Q: What are the target and the starting binder?

A: The target is a VapC9 PIN-like domain-containing protein from Candidatus Micrarchaeota: MLEAVLDTNFLMLAHQFHVDIFGELRELLGGYKAVTCEGVIRELQRLSLEKGDDSAAARYALKMLKMREVEVKSNAGEVDEWILEYCAKKGAVACTVDKELVEKLKKEGVRVVVLRGKSRLQLA

The binder is a nanobody, numbered sequentially along its chain: QVQLQESGGGLVQAGGSLRLSCAASGSIFNLDVTGWYRQAPGKQREFVAISVRGLAFYAGSVKGRFTISRDNAKNTVYLQMNSLEPEDTAVYYCNVREGDKQYWGQGTQVTVSA

Modelled complex:
């Protein structure tokens, strides 16, 4: 089963830009399973305690992860490094908006979903 | 200073159940961010369950069998473990996060026999 790995800022897009990220992923990928890691949960928890728009987006992201029953993996080391290694080893799709991480993923042959024009997801 | 004490571990046959408790003591608590982790011999500590303001997340290996909960009146975090398997054998650690600080218990041994 194809896995789509969700990073922190990608998950926050639903609130920030009113994008249905799970519906858009279904359209792009067809059948897939959403996955994230413990490090992303911890980062969202930290952001949810800050003030401003990021806090609201982080709280919404946590609720979406629960509602959609997204699988949470244990990660060793930093989140970005785990995403690179996991996606390369498992043939998973990475979902991120971090330009630097996108370039590293593409160099490793990993398919990447990004946000286009603050409105739609696309394969990078 | 916050101190965490786990209890409820022990030996149980496969298919059985255990309920772990983690009593928190000290000055001011916030049980909004709590978790359970485990470490089997020769393996890295791995996440089991995390609760963030009542939203619970589980490792795939325990989802549907384990339930994290809390009792704020008793300052206690729980892990209900059902349908235990030998692979669940580990030392289980309670974790509480408050701001930038993180607190760990000393652990409780869970052993699941065939």
């Amino acid at each position: 089963m194809l896995e789509a790995v969700l990073d922190t800022n990608f998950l926050m897009l639903a609130h920030q830009f009113h994008v249905d990220i799970f519906g858009e992923l279904r359209e792009l990928l067809g059948g897939y399973k959403a996955v994230t890691c413990e490090g992303v949960i911890r980062e969202l928890q930290r952001l949810s305690l800050e003030k401003g728009d990021d806090s609201a987006a982080a709280r919404y992201a946590l609720k979406m992860l629960k509602m959609r029953e997204v699988e949470v993996k244990s990660n060793a080391g930093e989140v970005d490094e785990w995403i690179l290694e996991y996606c390369a080893k498992k043939g998973a799709v990475a979902c991120t908006v971090d330009k630097e991480l996108v370039e590293k993923l593409k160099k490793e042959g990993v398919r990447v979903v990004v946000l286009r024009g603050k409105s739609r997801l696309q394969l990078a | 200073q916050v101190q965490l004490q786990e209890s409820g571990g022990g030996l149980v046959q496969a298919g059985g159940s255990l309920r772990l408790s983690c009593a928190a003591s000290g000055s001011i608590f916030n049980l909004d961010v709590t978790g359970w982790y485990r470490q089997a011999p020769g393996k890295q500590r791995e996440f089991v369950a995390i609760s963030v303001r009542g939203l619970a997340f589980y490792a795939g290996s325990v989802k549907g069998r384990f339930t994290i909960s809390r009792d704020n009146a008793k300052n206690t975090v729980y892990l209900q473990m059902n349908s235990l398997e030998p692979e669940d054998t580990a030392v289980y650690y309670c974790n509480v996060r408050e701001g930038d600080k993180q607190y760990w218990g000393q652990g409780t041994q869970v052993t699941v026999s065939a």

Q: Where do they meet?

A: The site is mostly helical, running from the target's E38 to L49 and from R59 to K66, with V72 and S74 alongside. The nanobody covers it largely with CDR2 and framework residues. All structures here are computed, and the effect of each replacement is inferred from a prediction, not a measurement.

Q: What does Q102D do? The binder's Q102, in CDR3, has no steady contact with the target.

A: It comes out ahead in the prediction and becomes the running best. The aspartate has no steady partner in this model either, though negative charge may suit a site rich in arginine and lysine.

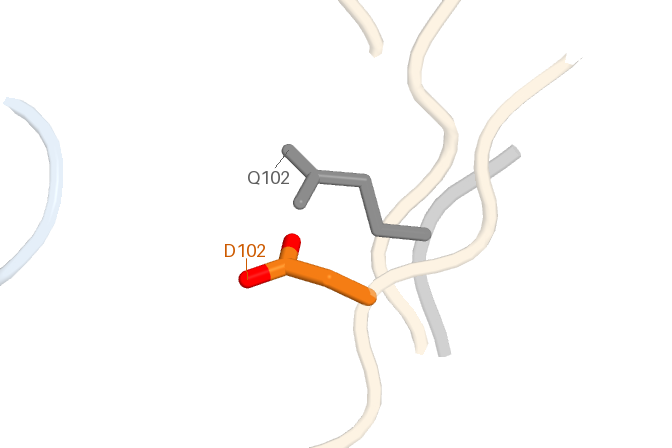
Q102D, with no target residue near enough to draw; close-ups show old side chains in gray, new ones in orange and target residues in blue. The close-ups each come from a single predicted structure, whose polar contacts are dashed; some don't hold up in repeat predictions, and the text doesn't count them.

Q: And E98Q, at another CDR3 residue without a steady contact?

A: Predicted affinity is higher, so it is kept. Glutamine makes no lasting contact, leaving the gain unexplained. Since this removes a negative charge, overall charge alone cannot account for both results.

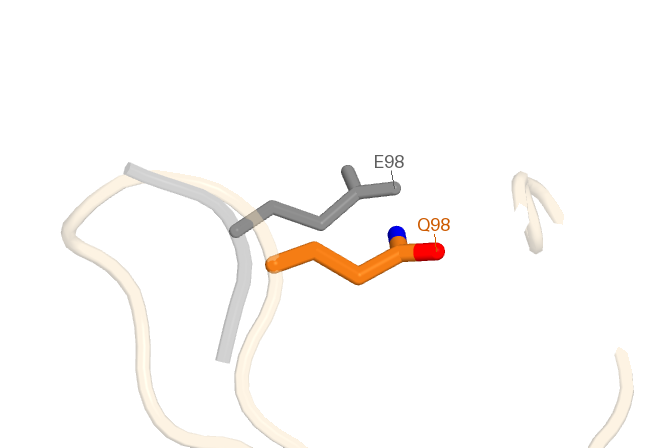
E98Q, with no target residue close enough to show.

Q: F57 in CDR2 rests against the target's I41, L62, L65, K66 and V72. What about F57Y?

A: The prediction is essentially unchanged, and phenylalanine stays. Tyrosine hydrogen-bonds to the backbone of the target's L62 but loses L65, so the two effects may cancel.

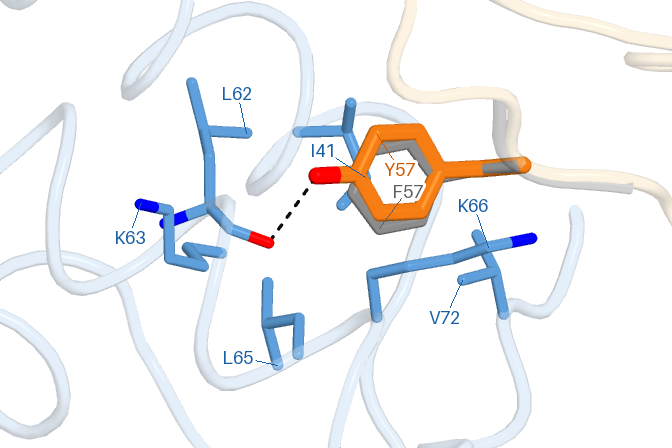
F57Y among the target's I41, L62, K63, L65, K66 and V72.

Q: How does F57R fare in that same patch?

A: It comes out far behind in the prediction. The model cannot place the binder reliably, so there are no new contacts to read. A positive charge is probably unwelcome among greasy side chains and next to the target's K66.

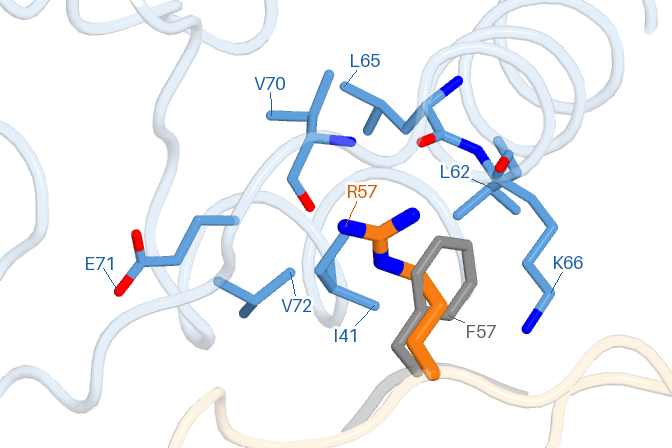
F57R laid onto the earlier pose, near the target's I41, L62, L65, K66 and V72.

Q: What about R53L+A56S in CDR2? R53 lies near the target's R59, and A56 has a backbone hydrogen bond with the target's K66.

A: The pair is predicted to strengthen binding, and both join the running best. L53 lies against R59, while S56 keeps the backbone bond. Trading charge repulsion for nonpolar contact is a plausible reason, but this variant cannot separate the two replacements.

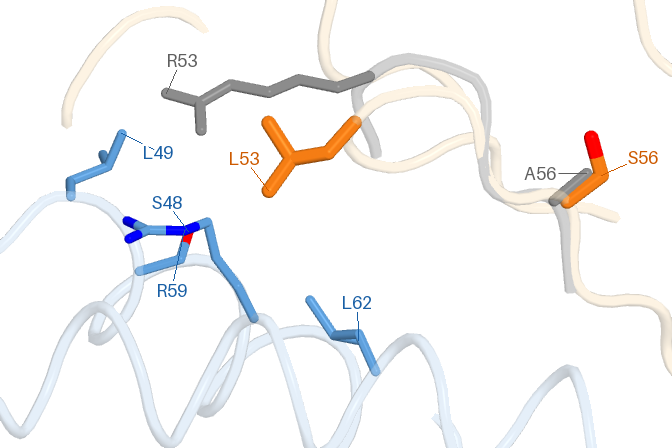
R53L+A56S, with the target's S48, L49, R59 and L62.

Q: The binder's A59, in CDR2, only grazes the target's V72. What does A59I do?

A: This variant comes out ahead in the prediction and is carried forward. Isoleucine brushes both V72 and S74 of the target. It may fill space at the interface's edge, though such light contact is thin evidence.

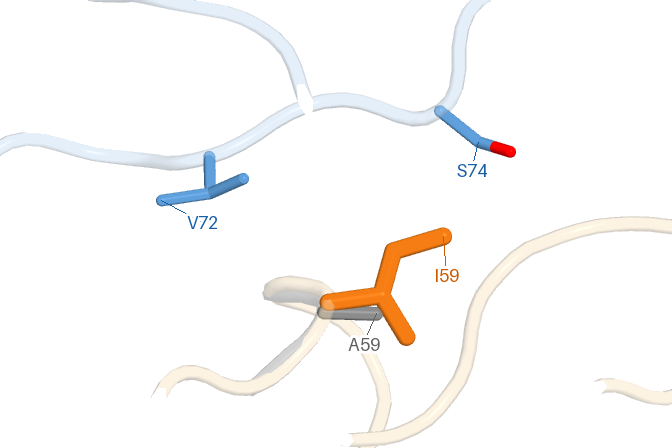
A59I beside the target's V72 and S74.

Q: In the running best, R97 of CDR3 hydrogen-bonds to the target's Q45 and sits near its similarly charged R42. What about R97Q?

A: Predicted affinity is lower, so arginine stays. Glutamine keeps the Q45 bond and removes the apparent repulsion, so the contacts do not explain the loss.

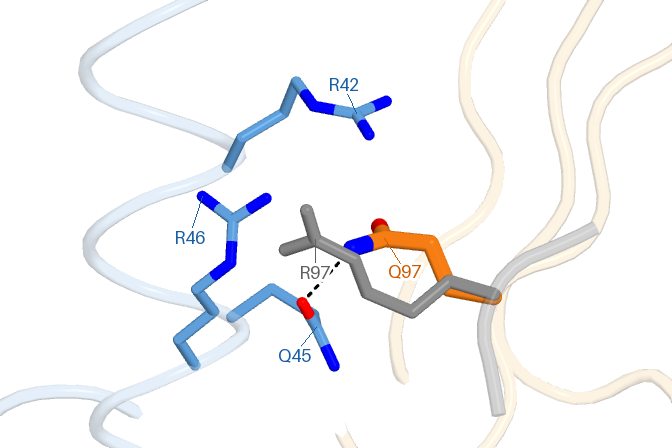
R97Q with the target's R42, Q45 and R46.

Q: And L53F, where the leucine leans on the target's R59?

A: It comes out level in the prediction and is not kept. The ring meets the target's Q45 and L49 instead, apparently exchanging one contact surface for a comparable one.

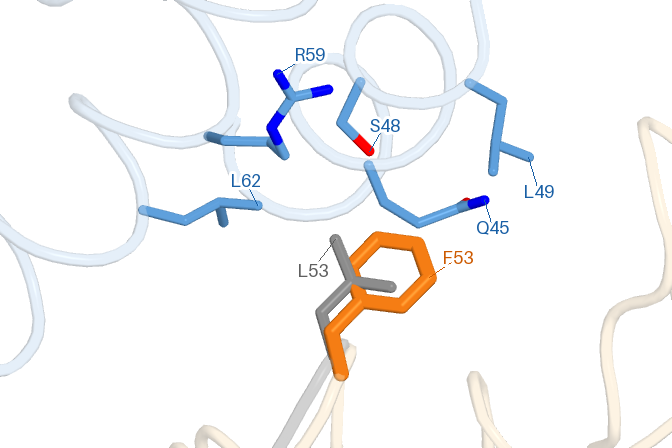
L53F near the target's Q45, S48, L49, R59 and L62.

Q: What happens with F57S, replacing the ring that touches the target's I41, L62, L65, K66 and V72?

A: It is predicted to weaken binding greatly, and again no trustworthy placement emerges. Serine is probably too small and polar to cover the patch. With tyrosine tolerated and arginine not, this position appears to need a large, uncharged side chain such as an aromatic one.

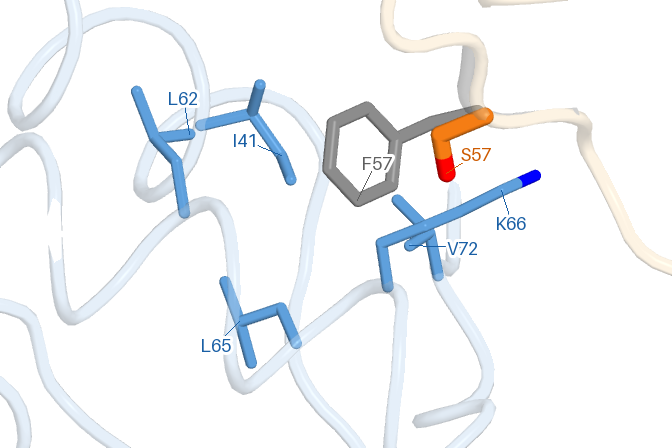
F57S laid onto the earlier pose, near the target's I41, L62, L65, K66 and V72.

Q: S56A reverses an earlier replacement, at the residue whose backbone bonds to the target's K66. What follows?

A: Predicted affinity hardly moves, and the running best retains serine. Alanine makes the same bond, which needs no particular side chain. This suggests that R53L supplied the earlier pair's gain.

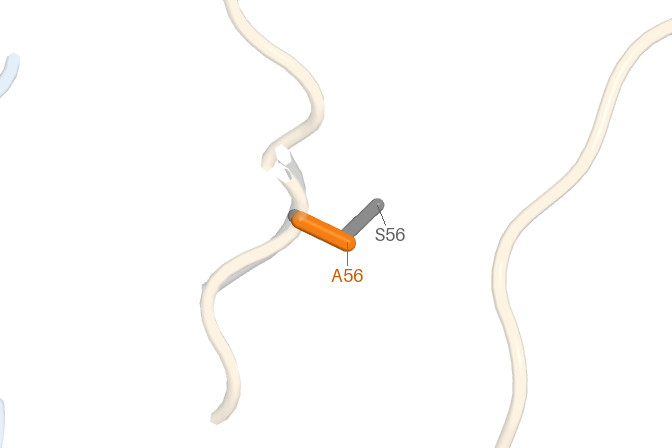
S56A, with no target residue near enough to draw.

Q: What about V33I+F57Y? V33 in CDR1 touches the target's Q45, and F57 occupies its hydrophobic patch.

A: Together they come out behind in the prediction and are dropped. I33 reaches the target's L49 as well, and Y57 again trades L65 for a bond to the L62 backbone. The binder's I50 gains contact with the target's I41, but R97 loses its bond to Q45. F57Y alone was neutral in an earlier design, so V33I or the combination may be responsible.

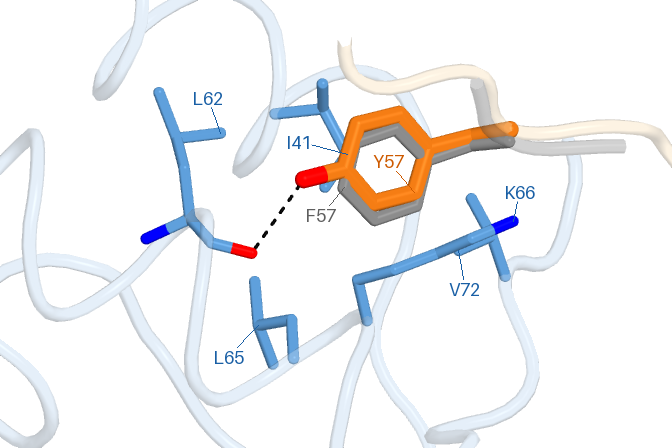
F57Y from V33I+F57Y, with the target's I41, L62, L65, K66 and V72.

Q: R97G removes the side chain that bonds to the target's Q45 and neighbors R42. How does it do?

A: The prediction stays about level, and the running best is unchanged. Glycine has no steady contact, while the binder's I50 shifts from the target's E38 to I41 and R42. The Q45 bond seems dispensable, perhaps because nearby contacts readjust.

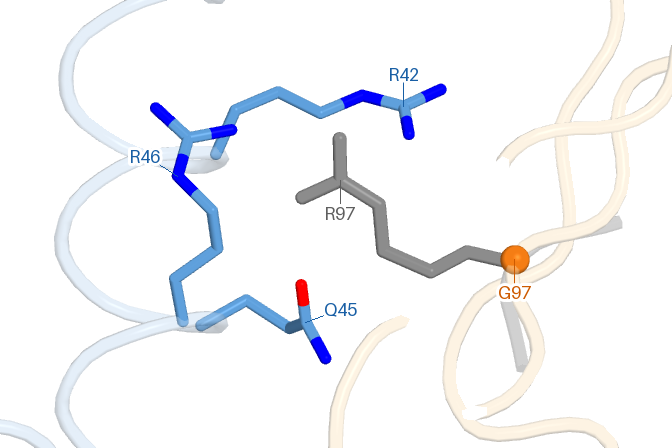
R97G near the target's R42, Q45 and R46.

Q: And R97E, reversing the charge of that arginine beside the target's R42 and Q45?

A: It is predicted to weaken binding and is set aside. Glutamate forms salt bridges with the target's R42 and R46, so the contacts look attractive and offer no explanation. A modelled salt bridge does not guarantee a gain.

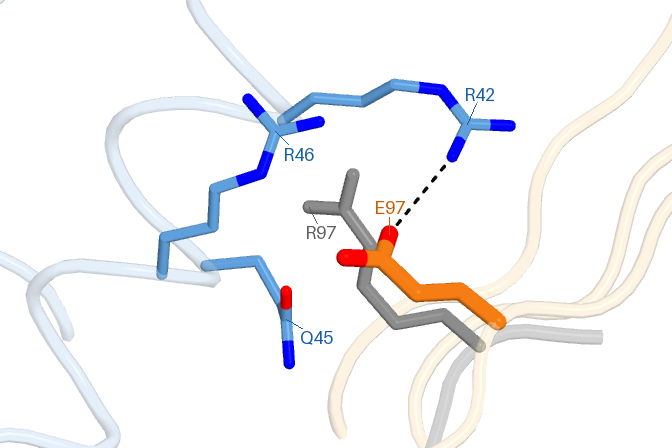
R97E with the target's R42, Q45 and R46.

Q: G99 in CDR3 just brushes the target's L49. What does G99Q change?

A: Predicted affinity is much the same, so glycine remains. Glutamine finds no steady partner, although the binder's V52 picks up the target's L62. Position 99 seems peripheral.

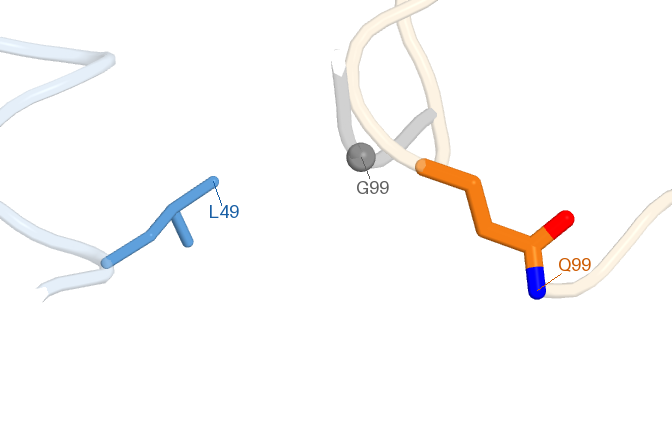
G99Q near the target's L49.

Q: What about R97Y, in place of the arginine bonded to the target's Q45 and close to R42?

A: It ties with the running best in the prediction and is not adopted. Tyrosine lies against the target's Q45 and L49. The binder's V33 and L53 also reach L49, and I50 moves from the target's E38 to I41. The added contacts may merely offset those lost.

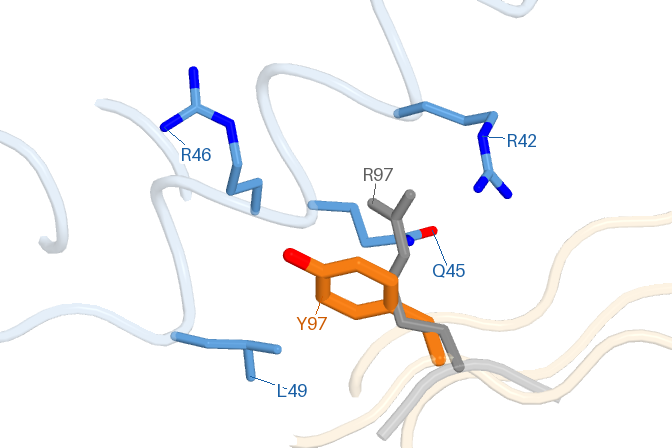
R97Y among the target's R42, Q45, R46 and L49.

Q: L55 in CDR2 now contacts the target's L62, K63 and K66. How does L55W fare?

A: There is no clear change in predicted affinity, and leucine stays. Tryptophan keeps both lysines but loses L62, and the binder's I50 again swaps E38 for I41. Extra bulk seems to fit here without adding anything.

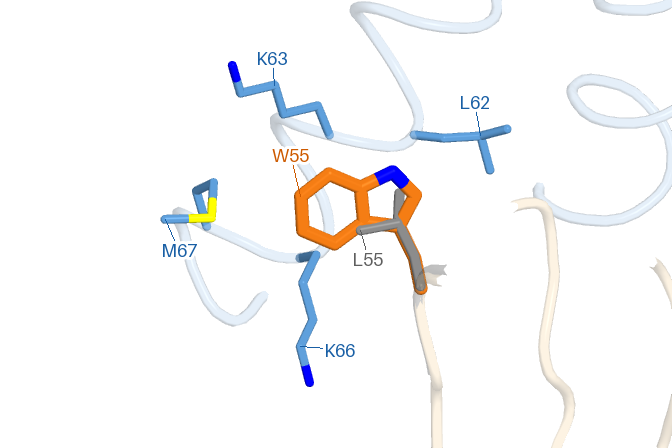
L55W beside the target's L62, K63, K66 and M67.

Q: And L55F+R97M? The leucine touches the target's L62, K63 and K66, and the arginine bonds to Q45 near R42.

A: Predicted affinity falls, and neither is kept. F55 retains all three partners, M97 rests on the target's Q45 and R46, and the binder's V52 gains L62. These contacts give no clear cause, and neither replacement was tried alone.

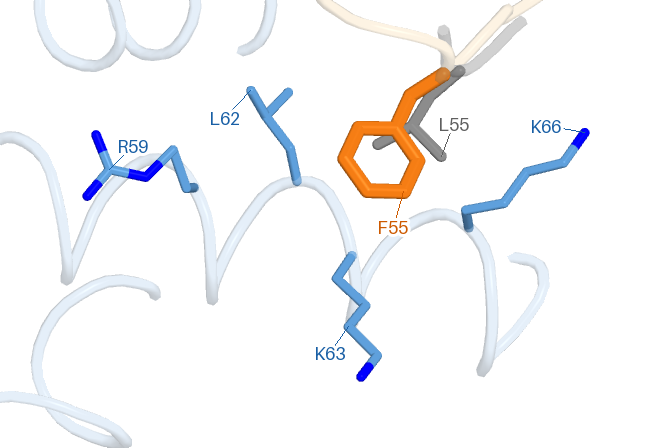
L55F from L55F+R97M, with the target's R59, L62, K63 and K66.

Q: Which design is best overall?

A: The one carrying R53L+A56S+A59I+E98Q+Q102D, which comes out far ahead of the start in the prediction: QVQLQESGGGLVQAGGSLRLSCAASGSIFNLDVTGWYRQAPGKQREFVAISVLGLSFYIGSVKGRFTISRDNAKNTVYLQMNSLEPEDTAVYYCNVRQGDKDYWGQGTQVTVSA

Its interface is modelled with confidence. Here the target's R42 forms a salt bridge with the binder's D102, unseen when that replacement first appeared, and hydrogen bonds with the binder's Y37 and N95.

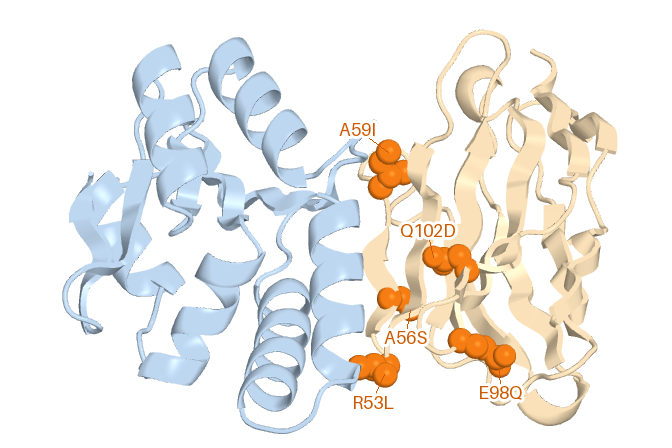
The final complex, with the target in pale blue, the binder in pale orange and changed side chains as orange spheres.

Q: What does this target want from a binder?

A: The predictions most clearly favor an aromatic ring at binder position 57, covering the target's hydrophobic patch around I41, L62 and V72. They also favor a nonpolar residue at 53 rather than arginine facing the target's R59, isoleucine over alanine at 59, glutamine at 98 and aspartate at 102. Leucine suffices at 55, and position 56 contributes through its backbone. Framework residues Y37 and F47 engage the target's E38, with F47 also spanning V72 to S74, though neither was varied.

The predictions argue strongly against arginine or serine at 57, and also against glutamine or glutamate at 97, where arginine, glycine and tyrosine fare alike. The pairs V33I+F57Y and L55F+R97M are disfavored too, and larger rings at 53 or 55 bring no predicted gain.